# Mutational analysis of a nanobody against a bacterial rhodanese domain-containing protein

Target sequence: MGLKELFSPIPNISAADAKKYAEEHHEGDFVLLDVRQPMEYRHSHIPGAKLIPLPELFERVNELDLKKPVLVY

Starting nanobody (VHH) sequence: QVKLEESGGGSVQTGGSLRLTCAASGRTFDISMMGWFRQAPGKEREFVSGIDRLGNILGYADSVKGRFTISRDNAKNTVDLQMNSLKPEDTAIYYCAAIVFPGVGKLVQPTLYWGQGTQVTVSS

The predicted pose of the binder on its target:
């Protein structure tokens, strides 16, 4: 448990850092990807974020615009 | 760059088994998720199963649940698909896929790699 709690299968940042980034940058320059569970998204999320829960991401990769950089939280 | 090579395809009769292996080479450290898609004649490519670099299974297509098992070997950089109780409907080209999330700063650029595919044919 201890060593794995800082470990993620993809590089992502905190929701707070993602919100700050989105406030400081133009919305059209990147995709804002929320990989949390649907309950977390429904409780609170950054406006404009696309939800793909992490376990579904590989199956649903075709929903991403792979031509744009992505901010993952 | 990542290169993927599938092996283990072939022909079997209904009820038989095959084990597919996808070997990754190149910048394999960056691979976040790997898995299998398949494309039957006249159909779109469909997700079969996936596994992430932590070993979490990313699901199975409903049509293969209970019959197919995905696993990985980190030391060999391989992902296997054990296919049991094969049916004619499983006949397809099976493609290995991998996704990496290379990044600079806070952003990433997701990149999807595909193998060349291996034919699986299940006869009646």
């Amino acid at each position: 448990m201890g060593l794995k709690e800082l470990f993620s299968p993809i590089p992502n940042i905190s929701a707070a850092d993602a919100k700050k980034y989105a406030e400081e940058h133009h919305e059209g320059d990147f995709v804002l990807l929320d990989v949390r569970q649907p309950m977390e998204y429904r409780h609170s999320h950054i406006p404009g974020a696309k939800l793909i829960p992490l376990p579904e991401l590989f199956e649903r990769v075709n929903e991403l615009d792979l031509k744009k950089p992505v901010l993952v939280y | 760059q990542v290169k993927l090579e599938e092996s283990g395809g072939g022909s079997v009769q209904t009820g038989g088994s095959l084990r597919l292996t996808c070997a990754a080479s190149g910048r394999t450290f960056d691979i976040s998720m790997m898995g299998w898609f398949r494309q039957a004649p006249g159909k779109e490519r469909e997700f079969v199963s996936g596994i992430d670099r932590l070993g979490n299974i990313l699901g199975y297509a409903d049509s293969v649940k209970g019959r197919f098992t995905i696993s990985r070997d980190n030391a060999k950089n391989t992902v296997d698909l054990q296919m049991n109780s094969l049916k004619p409907e499983d006949t397809a080209i099976y493609y290995c896929a991998a996704i990496v999330f290379p990044g600079v700063g806070k952003l990433v650029q997701p990149t999807l790699y595909w193998g060349q595919g291996t034919q699986v044919t299940v006869s009646s």

The target is a bacterial rhodanese domain-containing protein, possibly a single domain of it. In the starting complex, binder M33, F37, F47, L58, A97 and I99 surround target F58, on a helix. CDR2 meets the target loop at F7–P9, while CDR3 runs along the target strand containing V70, forming a backbone hydrogen bond through binder V108.

All structures and effects are computational predictions, unconfirmed by experiment. Numbering is sequential along each chain and follows no antibody scheme. Each trial mutates the parent, the best binder so far, which is replaced only when a variant improves on it.

## Trial 1: I99V/L107M

The predicted change in binding for I99V/L107M is a large decrease. In the parent's CDR3, I99 rests against target F58, and L107 against target Y21 and P69–L71. The variant cannot be placed reliably. Shorter valine or more flexible methionine may fit these hydrophobic surfaces less well.

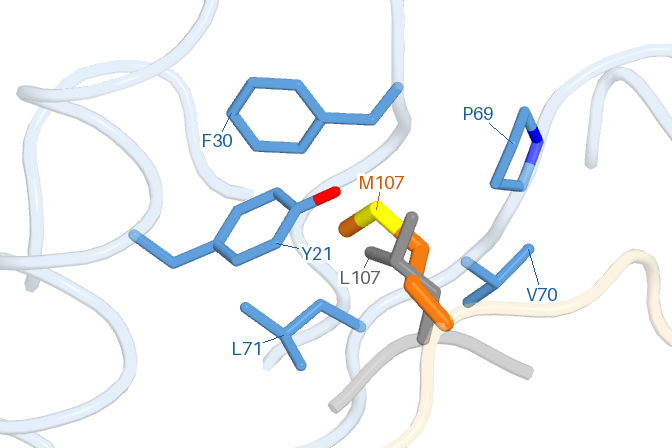
L107M beside target Y21, F30 and P69–L71, with the old side chain gray, the new one orange and target residues blue. The close-ups each come from a single predicted structure, whose polar contacts are dashed; the text goes by what most predictions agree on, which may be fewer bonds.

## Trial 2: G50T/L58I

The G50T/L58I variant is expected to bind far less avidly than the parent. In CDR2, G50 grazes target F58 and L58 lies against it. No dependable complex emerges, perhaps because two β-branched side chains crowd the aromatic ring.

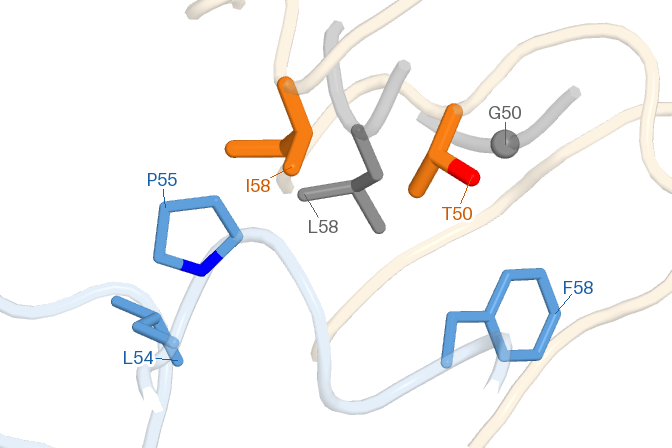
G50T and L58I with target L54, P55 and F58.

## Trial 3: G35L/R53T

G35L/R53T amounts to a large loss for predicted binding. Binder G35 in CDR1 sits at the edge of target F58, and R53 in CDR2 hydrogen-bonds to the backbone of target S8 and P9. The variant's position is uncertain. Leucine may overfill the glycine site, and threonine lacks arginine's reach.

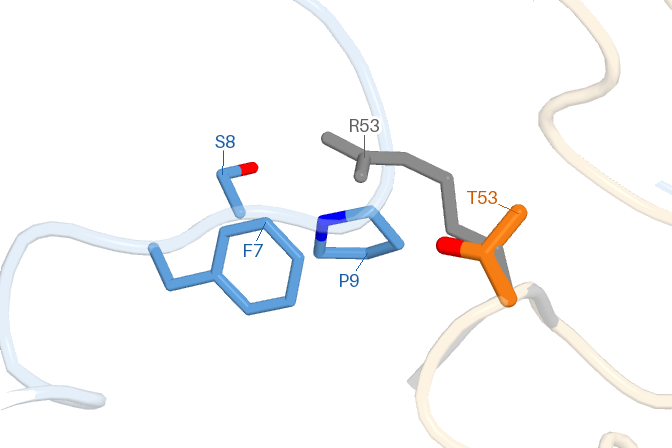
R53T, overlaid on the parent pose, with target F7, S8 and P9.

## Trial 4: M34F/A98S

For M34F/A98S, computed binding falls steeply. Binder M34 (CDR1) and A98 (CDR3) make only glancing contact with target F58, which does little to explain why the variant finds no settled pose. The nanobody's own packing may be disturbed.

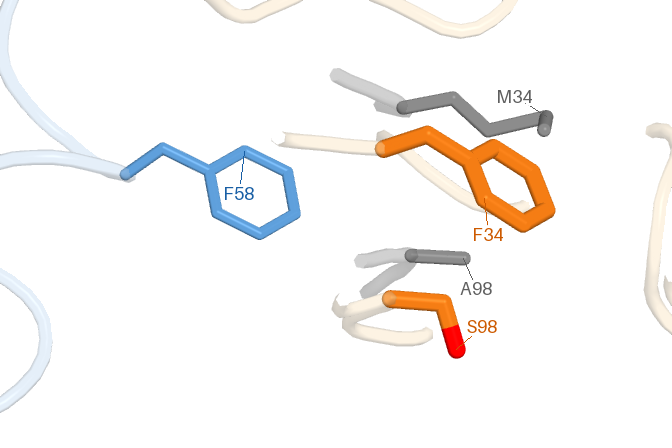
M34F and A98S with target F58.

## Trial 5: L54N/F101M

The L54N/F101M variant is predicted to bind much more weakly than the parent. Binder L54 in CDR2 covers target F7–P9, and F101 in CDR3 meets target I10, P11 and L57. Both contacts near this loop are altered together, and with no reliable model of the variant, neither mutation can be singled out.

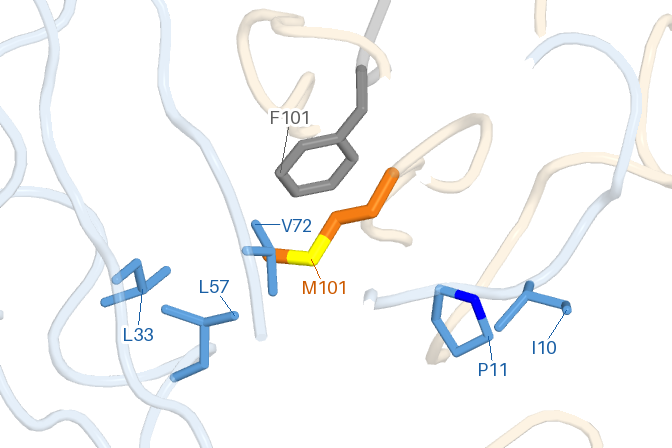
F101M with target I10, P11, L33, L57 and V72.

## Trial 6: I57P/I99L

I57P/I99L is a loss for modelled binding. Binder position 57 in CDR2 makes no consistent contact before or after, while L99 retains target F58 and adds V61. However, binder L54, L58 and K106 lose target S8, F58 and Y21, respectively. Proline may distort CDR2 enough to outweigh the added contact.

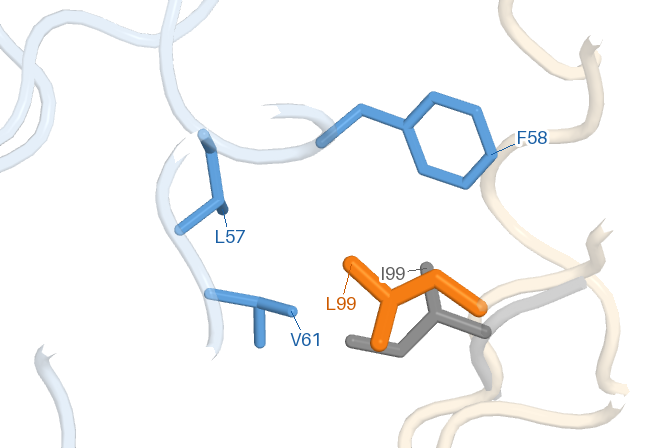
I99L with target L57, F58 and V61.

## Trial 7: A97L/L107R

A large decrease in binding is predicted for A97L/L107R. In the parent's CDR3, A97 abuts target F58, and L107 occupies the patch at target Y21 and P69–L71. The variant does not dock convincingly. Added bulk beside F58 or a charge on that largely nonpolar patch could be responsible.

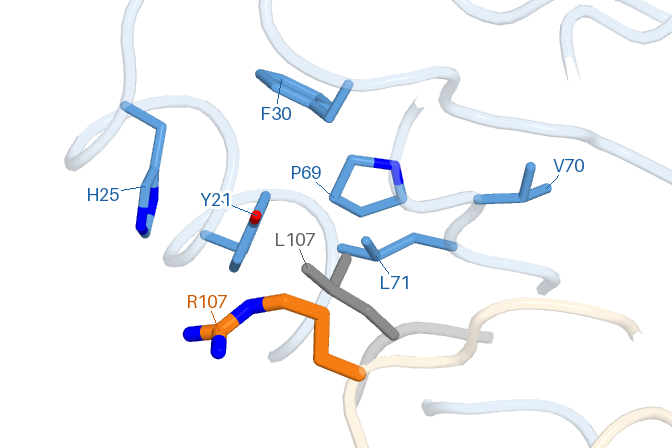
L107R with target Y21, H25, F30 and P69–L71.

## Trial 8: R53Q/L54V

The R53Q/L54V variant is expected to bind less avidly than the parent. Binder Q53 touches target F7 and P9 but lacks arginine's hydrogen bonds to the S8 and P9 backbone. Binder V54 keeps only F7 of the F7–P9 stretch. Binder D52, L58 and F101 also lose contacts, suggesting a generally looser fit.

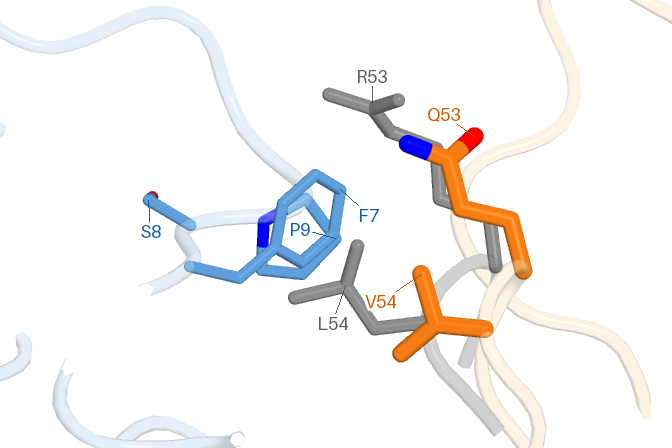
R53Q and L54V with target F7, S8 and P9.

## Trial 9: G103N/P110M

G103N/P110M is a gain for predicted binding, and the variant becomes the parent. Both sites are in CDR3, where position 103 has no persistent contact in either form. Binder P110 touches target L66 and V70, whereas M110 reaches target L57, L64 and V70 and forms a backbone hydrogen bond with V70. Methionine supplies a longer nonpolar side chain and the amide hydrogen that proline lacks, a plausible advantage, although N103 may contribute.

The pose shifts: binder F37, I99 and F101 gain target V61, L57 and L54, respectively. Losses include the hydrogen bond from binder S32 to target P9.

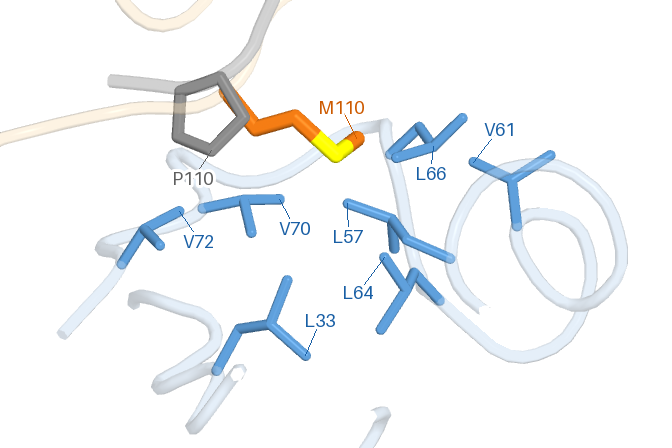
P110M, with the old binder overlaid on the new pose, among target L33, L57, V61, L64, L66, V70 and V72.

## Trial 10: G35F/L54Y

Computed binding drops sharply with G35F/L54Y. In the new parent, binder G35 skirts target F58 and binder L54 contacts target E5 and F7. The variant has no trustworthy pose. As with leucine earlier, position 35 may lack room for a large side chain, though tyrosine could also interfere.

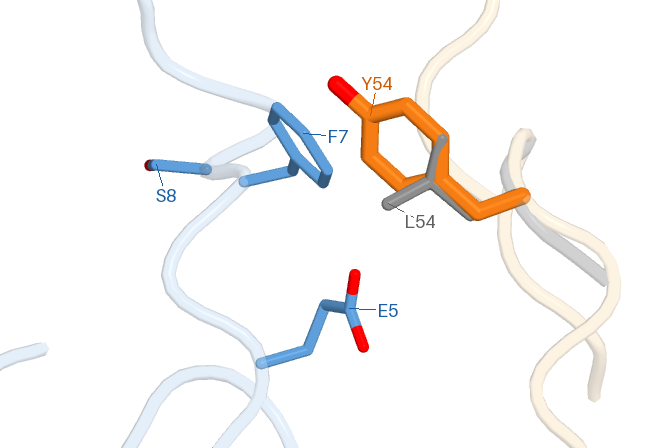
L54Y, overlaid on the parent pose, with target E5, F7 and S8.

## Trial 11: F101K/L107R

The F101K/L107R variant is predicted to bind far less avidly than the parent. Here binder F101 contacts target L54, L57 and V72, and binder L107 contacts target D17, Y21 and L71. The complex is left undefined, consistent with a cost for burying positive charges on mostly hydrophobic surfaces.

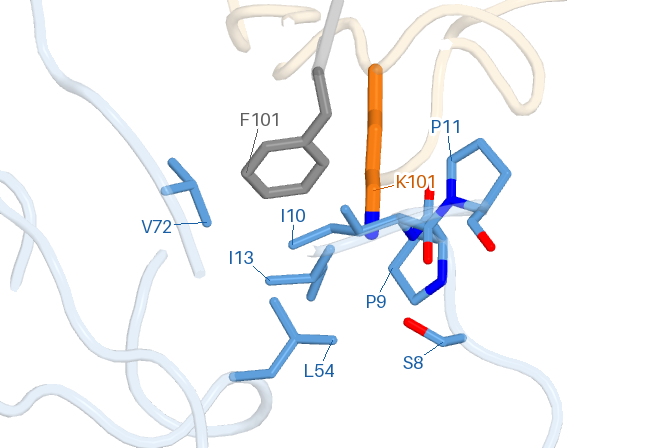
F101K, overlaid on the parent pose, with target S8–P11, I13, L54 and V72.

## Trial 12: S32N/I99L

S32N/I99L counts as a loss for predicted binding. In CDR1, N32 hydrogen-bonds to the backbone of target P9, which serine only brushes, and binder L99 adds target V61 to L57 and F58. The pose moves, bringing binder F101 and V108 onto target P11, while binder M33 and F101 lose target L54 and binder F37 loses V61. These exchanges do not clearly explain the decline.

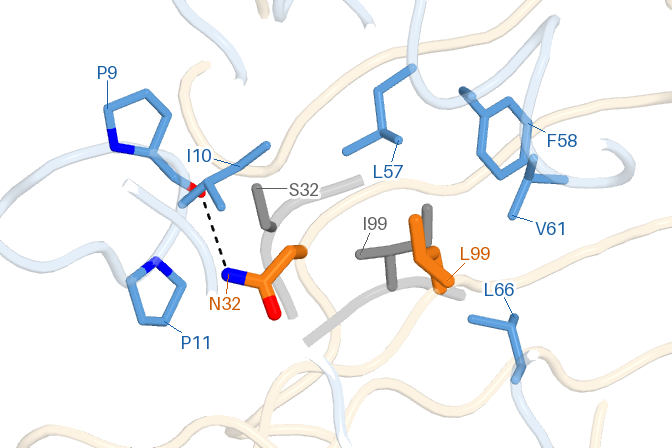
S32N and I99L with target P9–P11, L57, F58, V61 and L66.

## Trial 13: L54D/A97G

Predicted binding is essentially unchanged by L54D/A97G, and the parent is retained. Binder D54 gives up leucine's contacts with target E5 and F7, and G97 only grazes target F58, against which alanine rests. Neither original side chain appears essential in this parent.

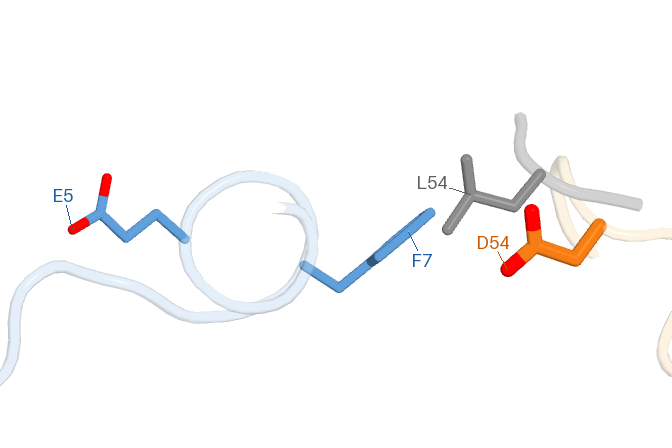
L54D with target E5 and F7.

## Trial 14: N56H/L112Q

The N56H/L112Q variant is expected to bind more weakly than the parent. Binder position 56 in CDR2 forms no lasting contact either way. In CDR3, L112 touches target V61 and L66, but polar Q112 keeps only V61. Binder I99 trades target L57 for V61, and F101 loses target L54. Reduced hydrophobic coverage is a possible cause.

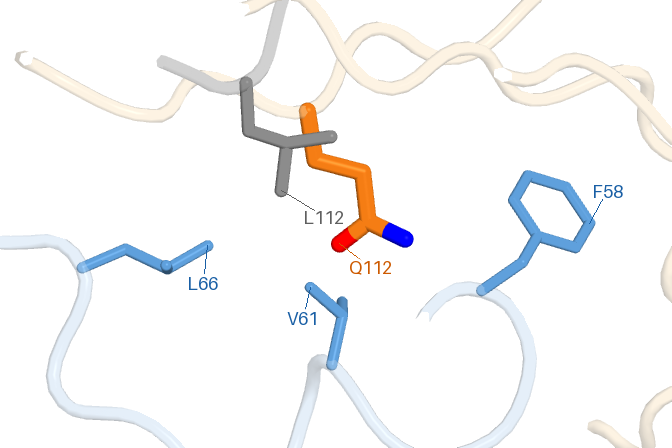
L112Q with target F58, V61 and L66.

## Trial 15: K106L/V108L

K106L/V108L is a large loss for modelled binding. In CDR3, K106 contacts target D17, whereas L106 merely brushes target I13. Binder L108 exchanges valine's contact with target I10 for I13 and V72, retaining the backbone hydrogen bond to V72, and binder Q109 loses target V70. Removing a positive charge near D17 may matter, but the contacts hardly account for so large an effect.

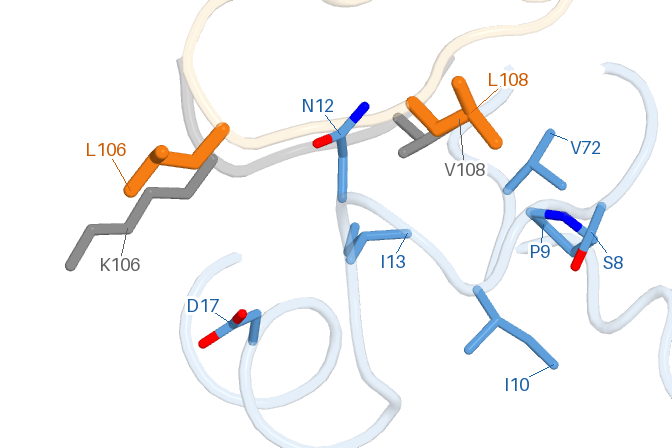
K106L and V108L with target S8–I10, N12, I13, D17 and V72.

## Trial 16: A98I/F101G

The computed effect of A98I/F101G on binding is a large decrease, and no credible complex forms. Binder A98 is marginal to target F58, while F101 lies against target L54, L57 and V72. Glycine would leave that surface uncovered, and isoleucine may crowd the base of CDR3.

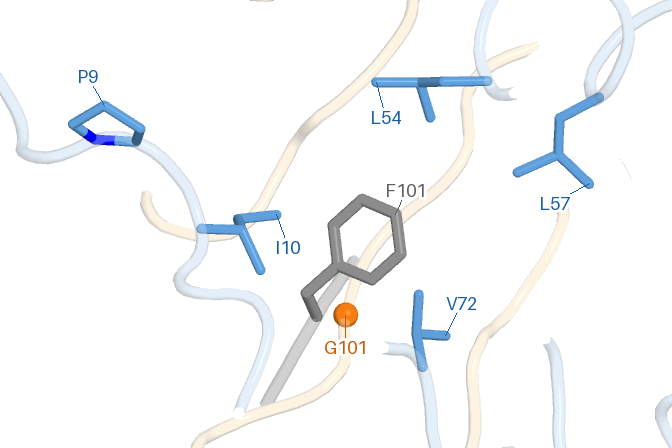
F101G with target P9, I10, L54, L57 and V72.

## Trial 17: I99L/F101M

The I99L/F101M variant is predicted to bind more avidly than the parent and replaces it. Binder L99 adds target V61 to L57 and F58, while M101 leaves phenylalanine's site at target L54, L57 and V72 for I10 and P11. As the pose shifts, binder F29 gains target M1, M33 regains target L57, and R53 hydrogen-bonds to the target S8 backbone. Contacts with target D17 disappear.

Each mutation appeared earlier in unsuccessful pairs, so the benefit seems to depend on context. Flexible methionine may accommodate the pose that leucine favors.

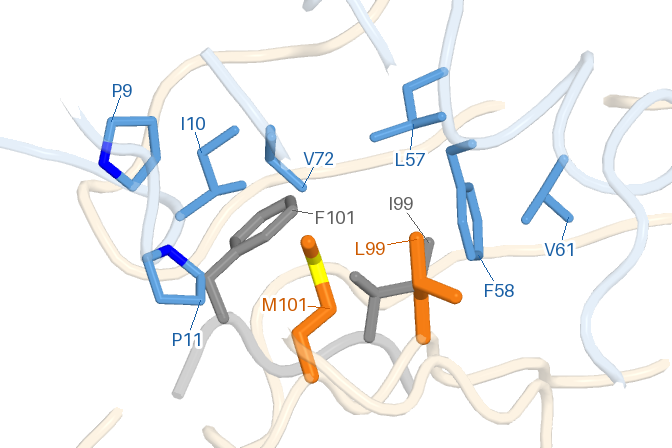
I99L and F101M with target P9–P11, L57, F58, V61 and V72.

## Trial 18: L99R/L107P

L99R/L107P represents a large loss for predicted binding. Binder L99 covers target L57, F58 and V61, and L107 covers target Y21 and P69–L71. The variant cannot be positioned with confidence. Arginine would bring charge to the hydrophobic helix face, and proline may distort the backbone that pairs with the target strand.

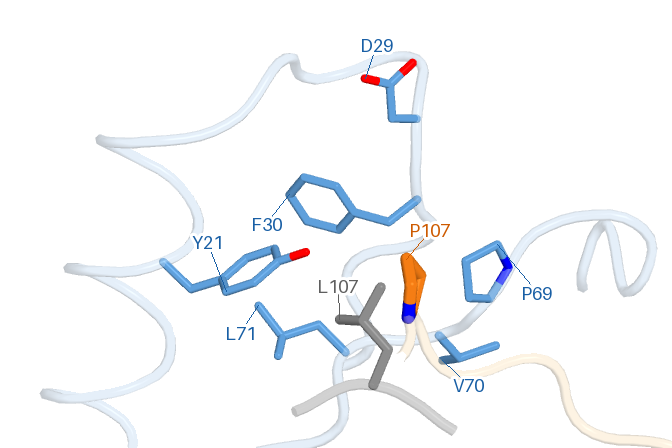
L107P, overlaid on the parent pose, with target Y21, D29, F30 and P69–L71.

## Final design and requirements of the site

The best design is the trial 17 variant, carrying I99L/F101M/G103N/P110M. Its interface is confidently modelled, and its predicted binding is far better than that of the starting nanobody.

Final sequence: QVKLEESGGGSVQTGGSLRLTCAASGRTFDISMMGWFRQAPGKEREFVSGIDRLGNILGYADSVKGRFTISRDNAKNTVDLQMNSLKPEDTAIYYCAALVMPNVGKLVQMTLYWGQGTQVTVSS

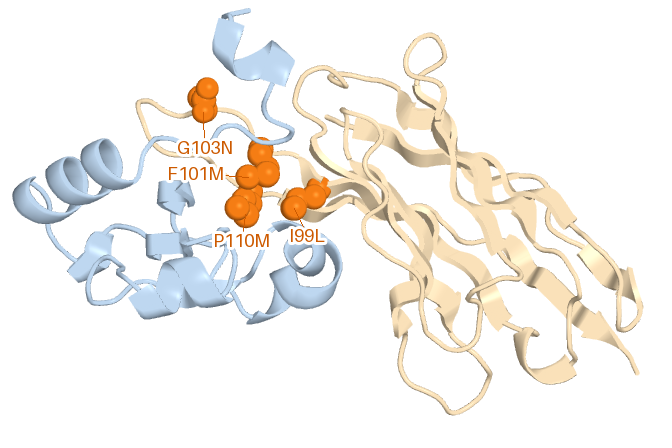
The final complex, with the target pale blue, the binder pale orange and side chains that differ from the start as orange spheres.

The predictions favor a hydrophobic enclosure for target F58, built from binder M33, F37, F47, L58, A97 and L99, with L99 extending to target L57 and V61. Along the target strand they favor leucine at binder 107, a V108 backbone hydrogen bond to target V70, and methionine at 110 against target L66 and V70. At the target S8–P11 loop, they favor R53 for backbone hydrogen bonds and a nonpolar residue at 101, methionine when paired with L99. Binder position 54 can be more permissive.

The predictions disfavor added bulk at binder 35, 50 and 97, positive charge at 99, 101 or 107, glycine at 101, and the K106L/V108L pair. Every tested replacement of binder R53 or L107 accompanies a predicted loss. Because all mutations were tested in pairs, these preferences for individual positions remain inferences.